Designing a minibinder for a Sphingomonas addiction module antidote protein

The target, possibly a single domain of that protein, was: MAIPTTPFDAAKYLTDAESQLELLNEALDTKSAPVVVHAIRTIVRARGIAEPTTKLDIDPTALSEVVAEGPDPTIAATLAVLHGLGFELQARIKSKAT

The starting binder was: MTLEEMRKDFKEELEEFYELGIDVPDHIDYLRRLRKLRKNGSDDEFREAIAAMPDKDIKDLYLFMKMLIRLERKKREREKQ

This is the structural model for those sequences.
Amino acid sequence: MAIPTTPFDAAKYLTDAESQLELLNEALDTKSAPVVVHAIRTIVRARGIAEPTTKLDIDPTALSEVVAEGPDPTIAATLAVLHGLGFELQARIKSKAT
Amino acid sequence: MTLEEMRKDFKEELEEFYELGIDVPDHIDYLRRLRKLRKNGSDDEFREAIAAMPDKDIKDLYLFMKMLIRLERKKREREKQ
């Protein structure tokens, strides 16, 4: 019997903050805005799956800007979403390119 | 890192992923198909399959594999101490 495929959804497997942090860090290491935005959206979905009754402390306008199809979100919106997810960004001296 | 670079790097990361023996559900279609293609197909067939994956799926799977590799290495480091 052919088994129907479901789309892969990484959010189902990001069950805790450590896995979510590591996904974000891998995305940041790509230096690609579309990849970073994709990871943040995945983490937002993961929080909804893991804690469906917990409200995220995220400005609704910033969240909408980050999840919307279209142009990349502003830095302000991105930082607001990351802060509401409980993450902080730090700068470090750039490592050697791969 | 561009999506083109992710596609190019995907094979090496997939090999490290399986070499570490990381356990993932078999129902993840892309990983299951890529494992079969890696075992049974040619290098050209594998490269073409990676090139044909939608951008969303490459981003999802590449980051997911790298995350699991990172977590597994951290686990092994804790166990050494």

All structures were computed, and each mutation's effect was inferred from how a prediction rated the interface, not from measurement.

1. The first step made P25A+D29G+F64N+K74R in the binder. On the target, P25 had touched Y13, D29 had touched T5, F64 had packed against F8, A10 and Y13, and K74 had paired with E22. Predicted direction of binding: downward, so the starting design remained the reference, the best so far. No reliable pose emerged. Replacing a ring with a small polar amide in a hydrophobic patch was a plausible, unisolated cause.

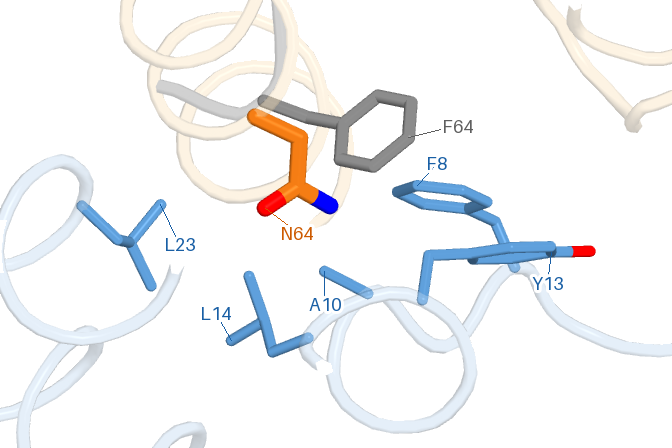
F64N laid onto the earlier pose near target F8, A10 and Y13, with the old side chain gray, the new one orange and target residues blue. The close-ups each come from a single predicted structure, whose polar contacts are dashed; the description keeps to bonds found in a majority of the models.

2. Next came D29M+L61Q+F64Y+L71E, at positions touching target T5 (D29), F8 (L61), F8, A10 and Y13 (F64), and E18, S19 and E22 (L71). In a word, the prediction was worse. The placement was uncertain, but E71 may have been repelled by the target's glutamates, and Q61 may have suited F8 poorly.

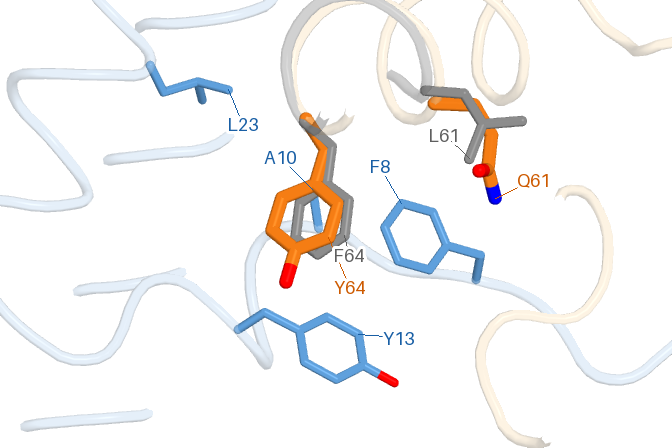
F64Y and L61Q near target F8, A10 and Y13.

3. D60E+L63E changed the binder's fourth helix, where D60 had touched target F8 and hydrogen-bonded to H38, and L63 had nestled among L23, E26, A27 and V35. The variant was predicted to associate far less readily than the reference. It found no dependable pose, probably because a charge was costly in the largely hydrophobic pocket that had held L63.

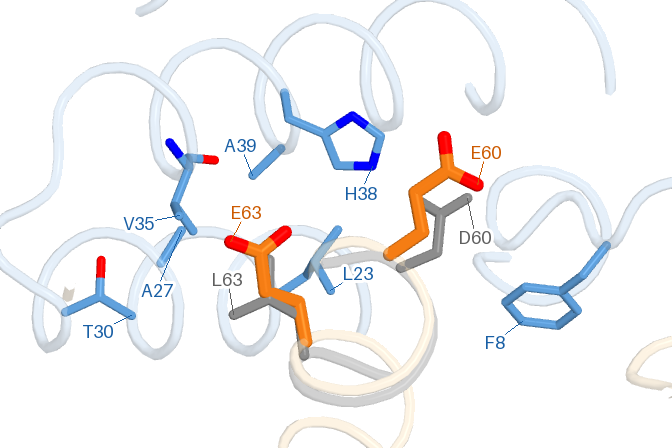
L63E and D60E laid onto the earlier pose near target F8, L23, V35 and H38.

4. M6E+D29S replaced residues touching target V35 and T5, respectively. This variant was predicted to bind about as well as the reference, which stayed. E6 made no steady contact, S29 met target P4, and binder H27 and Y30 reached Y13 and F8. These peripheral contacts seemed interchangeable.

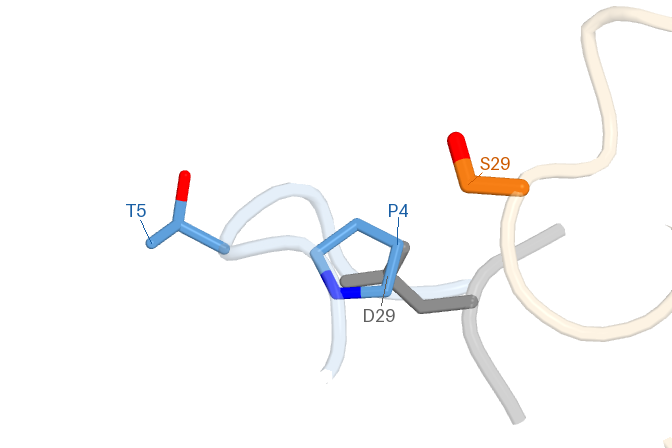
D29S beside target P4 and T5.

5. In M1A+D29S+K66I+M67R, the old residues had touched target T30 (M1), T5 (D29), E26 (K66), and L14, E22 and L23 (M67). Predicted direction of binding: steeply downward. No pose could be trusted. D29S had been tolerated in step 4, so suspicion fell elsewhere, particularly on a bulky, charged arginine beside the target's leucines.

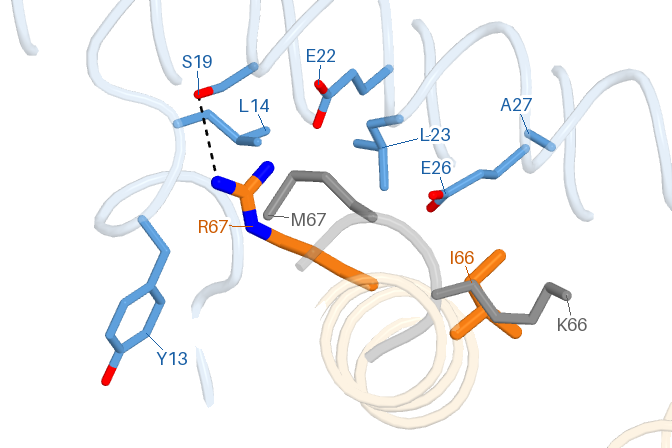
M67R and K66I near target L14, E22, L23 and E26.

6. R70K+K74L altered salt bridges, from R70 to target E22, E26 and D29, and from K74 to E22. The one-word forecast was neutral, and the reference stood. K70 kept only the link to E22, while L74 had no steady partner. The full charged network was apparently dispensable.

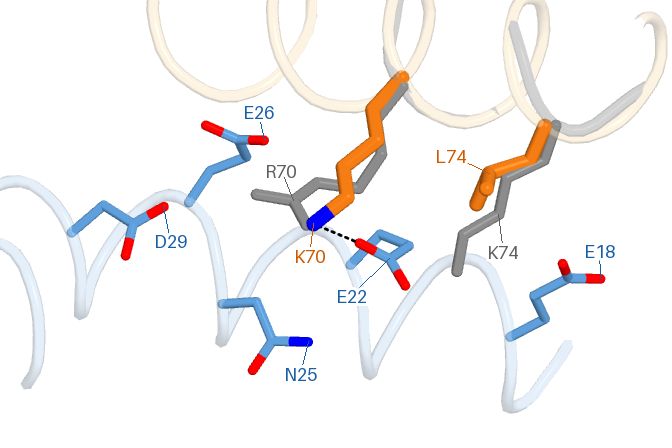
R70K and K74L near target E22, E26 and D29.

7. K59R+D60Y+M67A+R78I followed. K59 had lacked a steady contact, D60 had met target F8 and H38, M67 had covered L14, E22 and L23, and R78 had grazed E18. Modelled association roughly matched the reference, which was retained. R59 reached V35, Y60 lay against F8 and H38, and I78 had no stable contact. A67 let go of L14, but binder F64 picked it up, perhaps compensating.

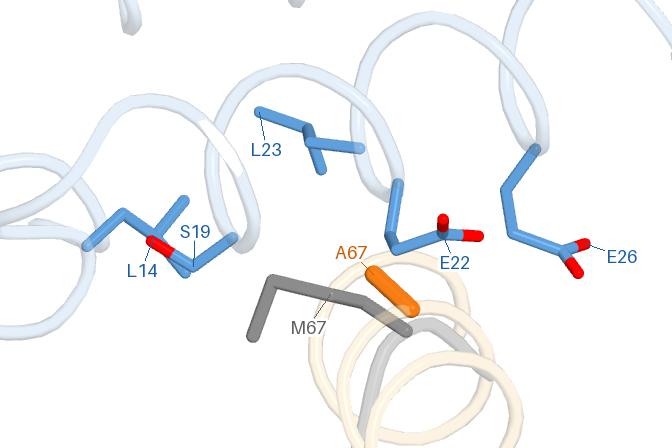
M67A near target L14, E22 and L23.

8. I28A+L63I+K66Y+R70A replaced residues touching target F8 (I28), the L23 and V35 pocket (L63), E26 (K66), and the acidic patch around E22 (R70). The variant was a weaker predicted binder than the reference. Its pose was unresolved. Less cover for F8, a poorer pocket fit or tyrosine at 66 could each have contributed.

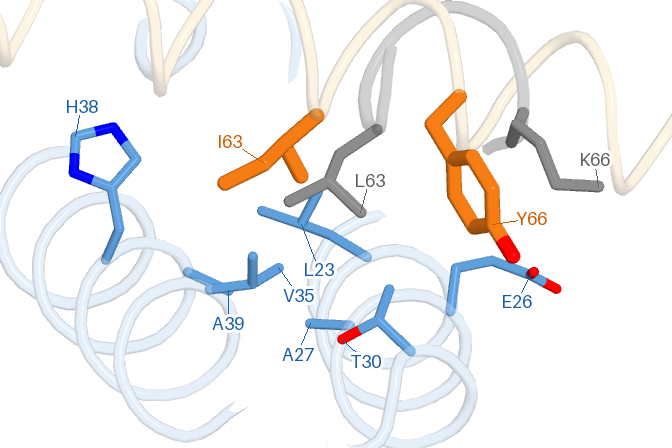
L63I and K66Y near target L23, E26, A27 and V35.

9. P25W+K66Y put large rings where the binder had touched target Y13 and E26. Binding was predicted to go down. Again no convincing pose appeared. K66Y was shared with step 8, hinting that a ring suited E26 less than a positive charge did, although tryptophan might also have disturbed the binder's loop.

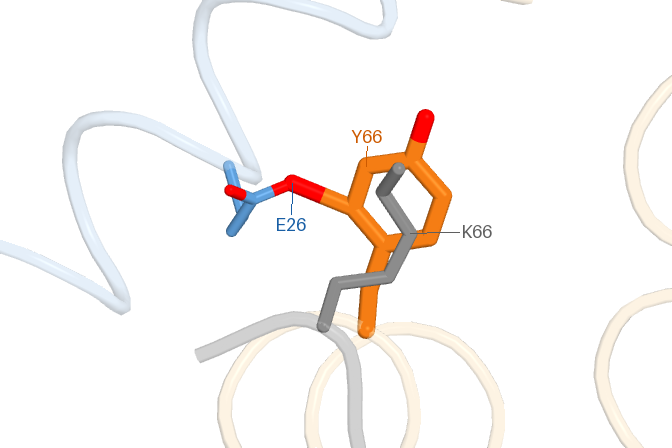
K66Y beside target E26.

10. M1Y+L71F changed M1, which had packed on target T30 and bonded to its backbone, and L71, which had rested on E18, S19 and E22. Summed up, the prediction was neutral, leaving the reference in place. Y1 kept the packing without the hydrogen bond, and F71 kept leucine's partners, suggesting that extra bulk added little there.

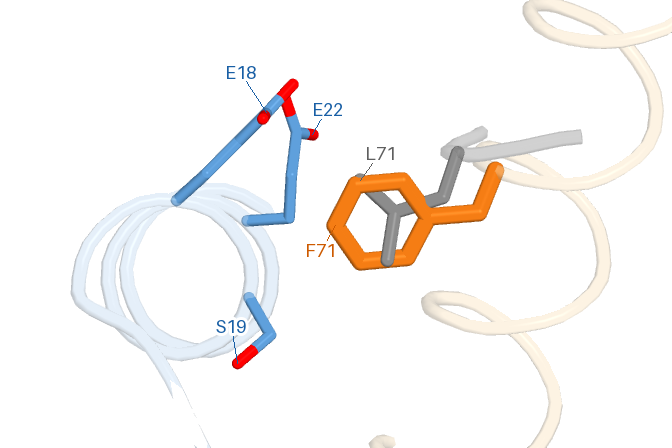
L71F against target E18, S19 and E22.

11. P25T+K66R revisited the positions facing target Y13 and E26. The variant was expected to associate about as readily as the reference and was not adopted. R66 formed a salt bridge with E26. T25 lost Y13, but binder H27 took over that contact, which may have evened things out.

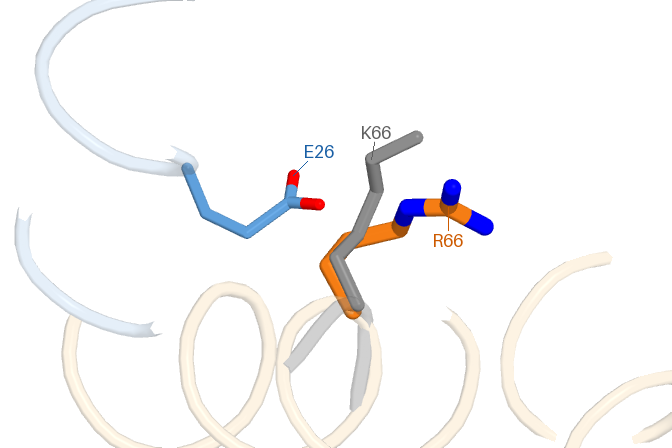
K66R beside target E26.

12. In M6Y+K59Y+L61M+M67S, M6 had touched target V35, K59 nothing steadily, L61 F8, and M67 L14, E22 and L23. Predicted binding was about equal, so the reference held. Y6 moved to T30, Y59 met V35, and M61 stayed on F8. As in step 7, a small residue at 67 seemed acceptable because neighbours, here binder F64 and L68, covered L14.

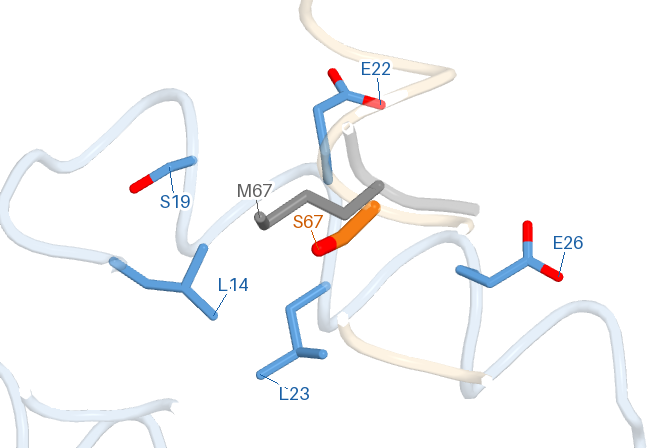
M67S near target L14, E22 and L23.

13. F64Y+M67A combined mutations at adjacent sites, F64 on target F8, A10 and Y13, and M67 on L14, E22 and L23. Predicted direction of binding: upward, and this became the reference. Y64 kept its partners and added L14, which A67 released. Alanine may have made room for the larger ring. Neither mutation had brought a gain in its earlier company (steps 2 and 7), and neither was tested alone.

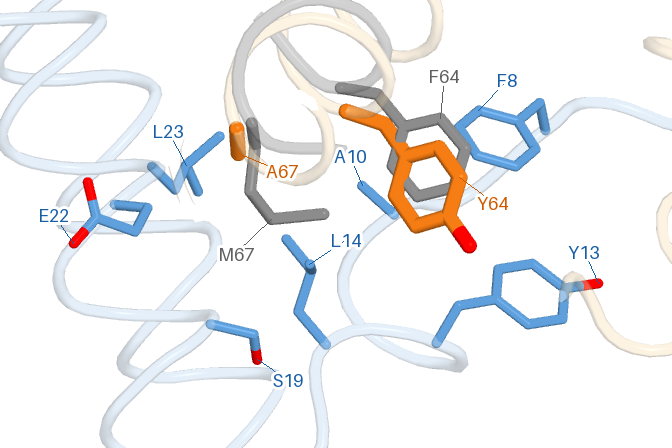
F64Y and M67A near target F8, A10, Y13, L14 and L23.

14. H27D+D60G came next. In the new reference, H27 had touched target Y13, while D60 had met F8 and H38 but sat near the like-charged target D9. In a word, the forecast was better, and both mutations were carried forward. D27 hydrogen-bonded to Y13, and G60 only brushed F8 and H38. The new bond, relief of charge repulsion, or both could explain the gain.

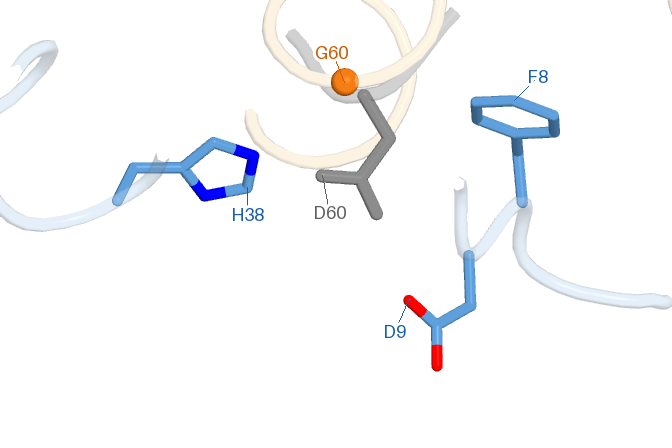
D60G near target F8, D9 and H38.

15. In V24I+K36R+K59V+R70V, V24 and K36 had lacked steady contacts, K59 had by now lain against target V35 and H38, and R70 had touched N25 and bridged to E22, E26 and D29. The variant was predicted to associate more readily and became the reference. I24 and R36 stayed off the target, V59 kept lysine's partners, and V70 touched only E22. With salt bridges lost, the contacts did not readily explain the gain, though valine may have suited the target's V35.

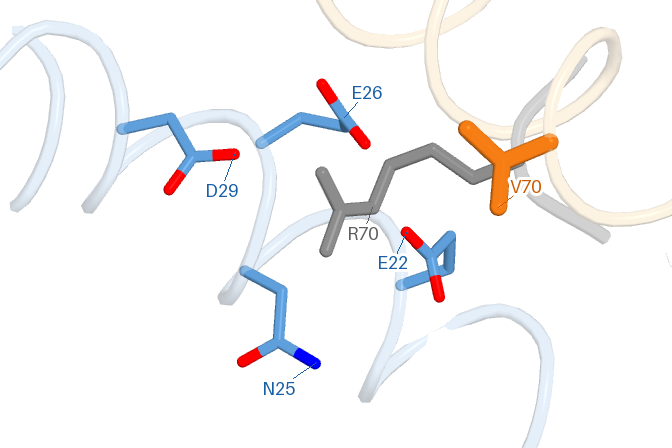
R70V near target E22, N25, E26 and D29.

16. K56R+A67N changed a residue grazing target H38 and another packed on E22. This was a much weaker predicted binder than the reference. R56 still only grazed H38. N67 hydrogen-bonded to the target's S19 backbone, but binder Y64 lost L14 and binder D29 lost T6. The amide probably disrupted nearby packing in a way that the smaller serine of step 12 had not.

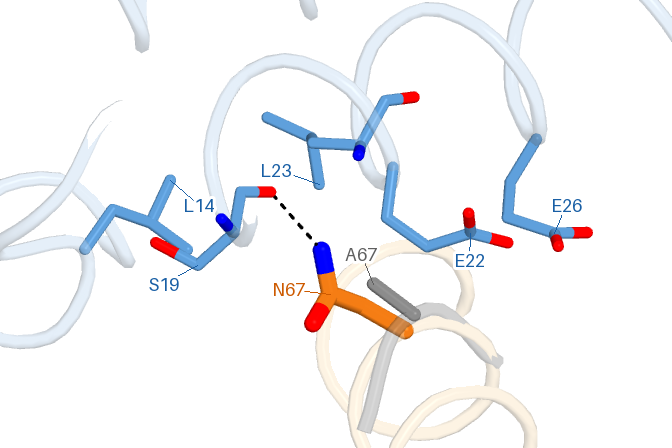
A67N near target L14, S19 and E22.

17. In K56A+G60F+Y64R+V70T, K56 had skimmed target H38, G60 had skimmed F8 and H38, Y64 had covered F8, A10, Y13 and L14, and V70 had met E22. Predicted binding fell sharply. A56 and T70 made only faint contact. R64 gave up the packing for a hydrogen bond to Y13's backbone, F60 reached F8, A10, L14 and L23, and the binder's loop lost contacts with Y13 and F8. Since a ring at 60 had been tolerated in step 7, losing the ring at 64 was the likelier cause.

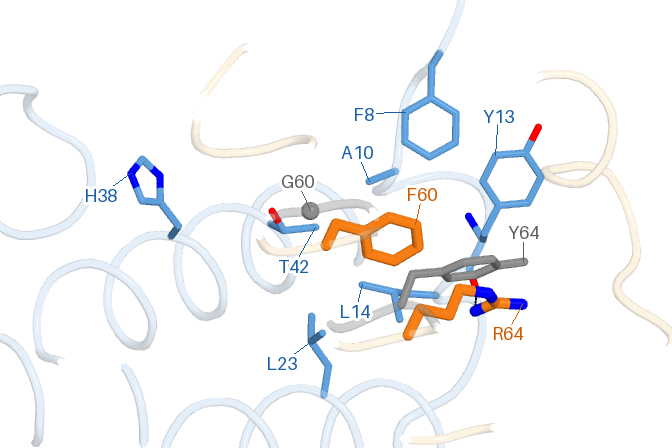
Y64R and G60F near target F8, A10, Y13, L14 and L23.

18. P25V+D57L replaced P25, on target Y13, and D57, which had hydrogen-bonded to the target's F8 backbone. The one-word prediction was worse. V25 kept Y13 and L57 packed on F8, but the hydrogen bond vanished, and binder D27, D29 and Y30 lost packing contacts. That bond may have helped anchor the target's N-terminal loop.

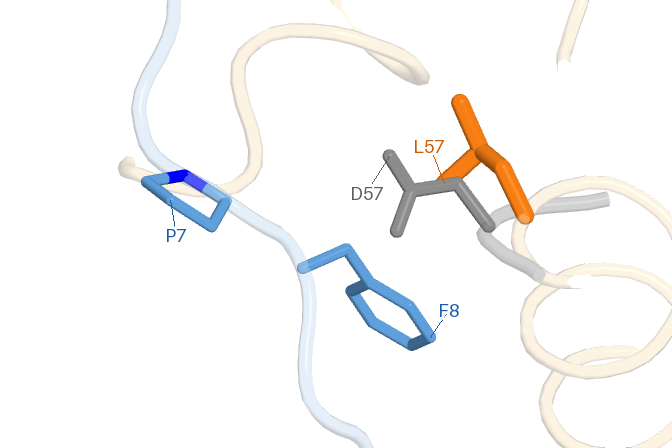
D57L beside target P7 and F8.

The best design was the reference from step 15, carrying V24I+H27D+K36R+K59V+D60G+F64Y+M67A+R70V. It had a confidently modelled interface and was predicted to bind far better than the start.

Its sequence was: MTLEEMRKDFKEELEEFYELGIDIPDDIDYLRRLRRLRKNGSDDEFREAIAAMPDKDIVGLYLYMKALIVLERKKREREKQ

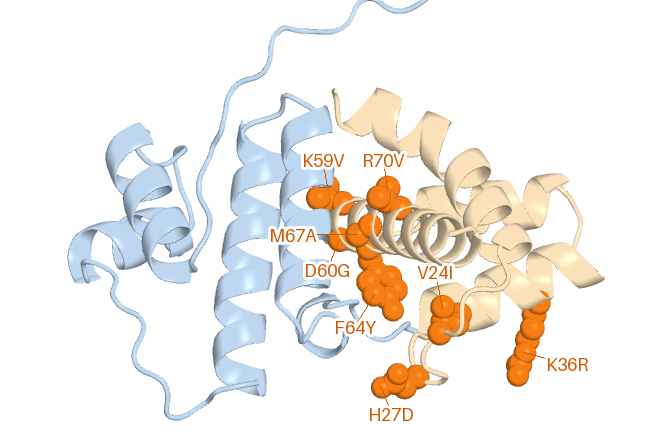
The final complex, with the target pale blue, the binder pale orange and side chains that differ from the start as orange spheres.

The predictions favored a hydrophobic core on the binder's fourth helix: an aromatic ring at 64 against target F8, A10, Y13 and L14, a small residue at 67 beside it, and leucine at 63 among target L23, A27 and V35. Nonpolar side chains at 28 and 61 covered target F8, V59 met V35 and H38, and leucine or phenylalanine served at 71. Because mutations came in groups, these individual roles remained inferences.

Around that core, the predictions favored well-placed hydrogen bonds, from binder D27 to target Y13 and from binder D57 to the F8 backbone, with glycine at 60 near target D9. Binder D29 and R33 also held the target's N-terminal loop. Lysine or arginine suited 66, facing target E26, whereas the salt bridges from 70 and 74 seemed optional. The changes to avoid, judging by the variants predicted to bind less well, were charged or amide side chains at 63, 64 and 67, tyrosine at 66, glutamate at 71, and leucine in place of D57.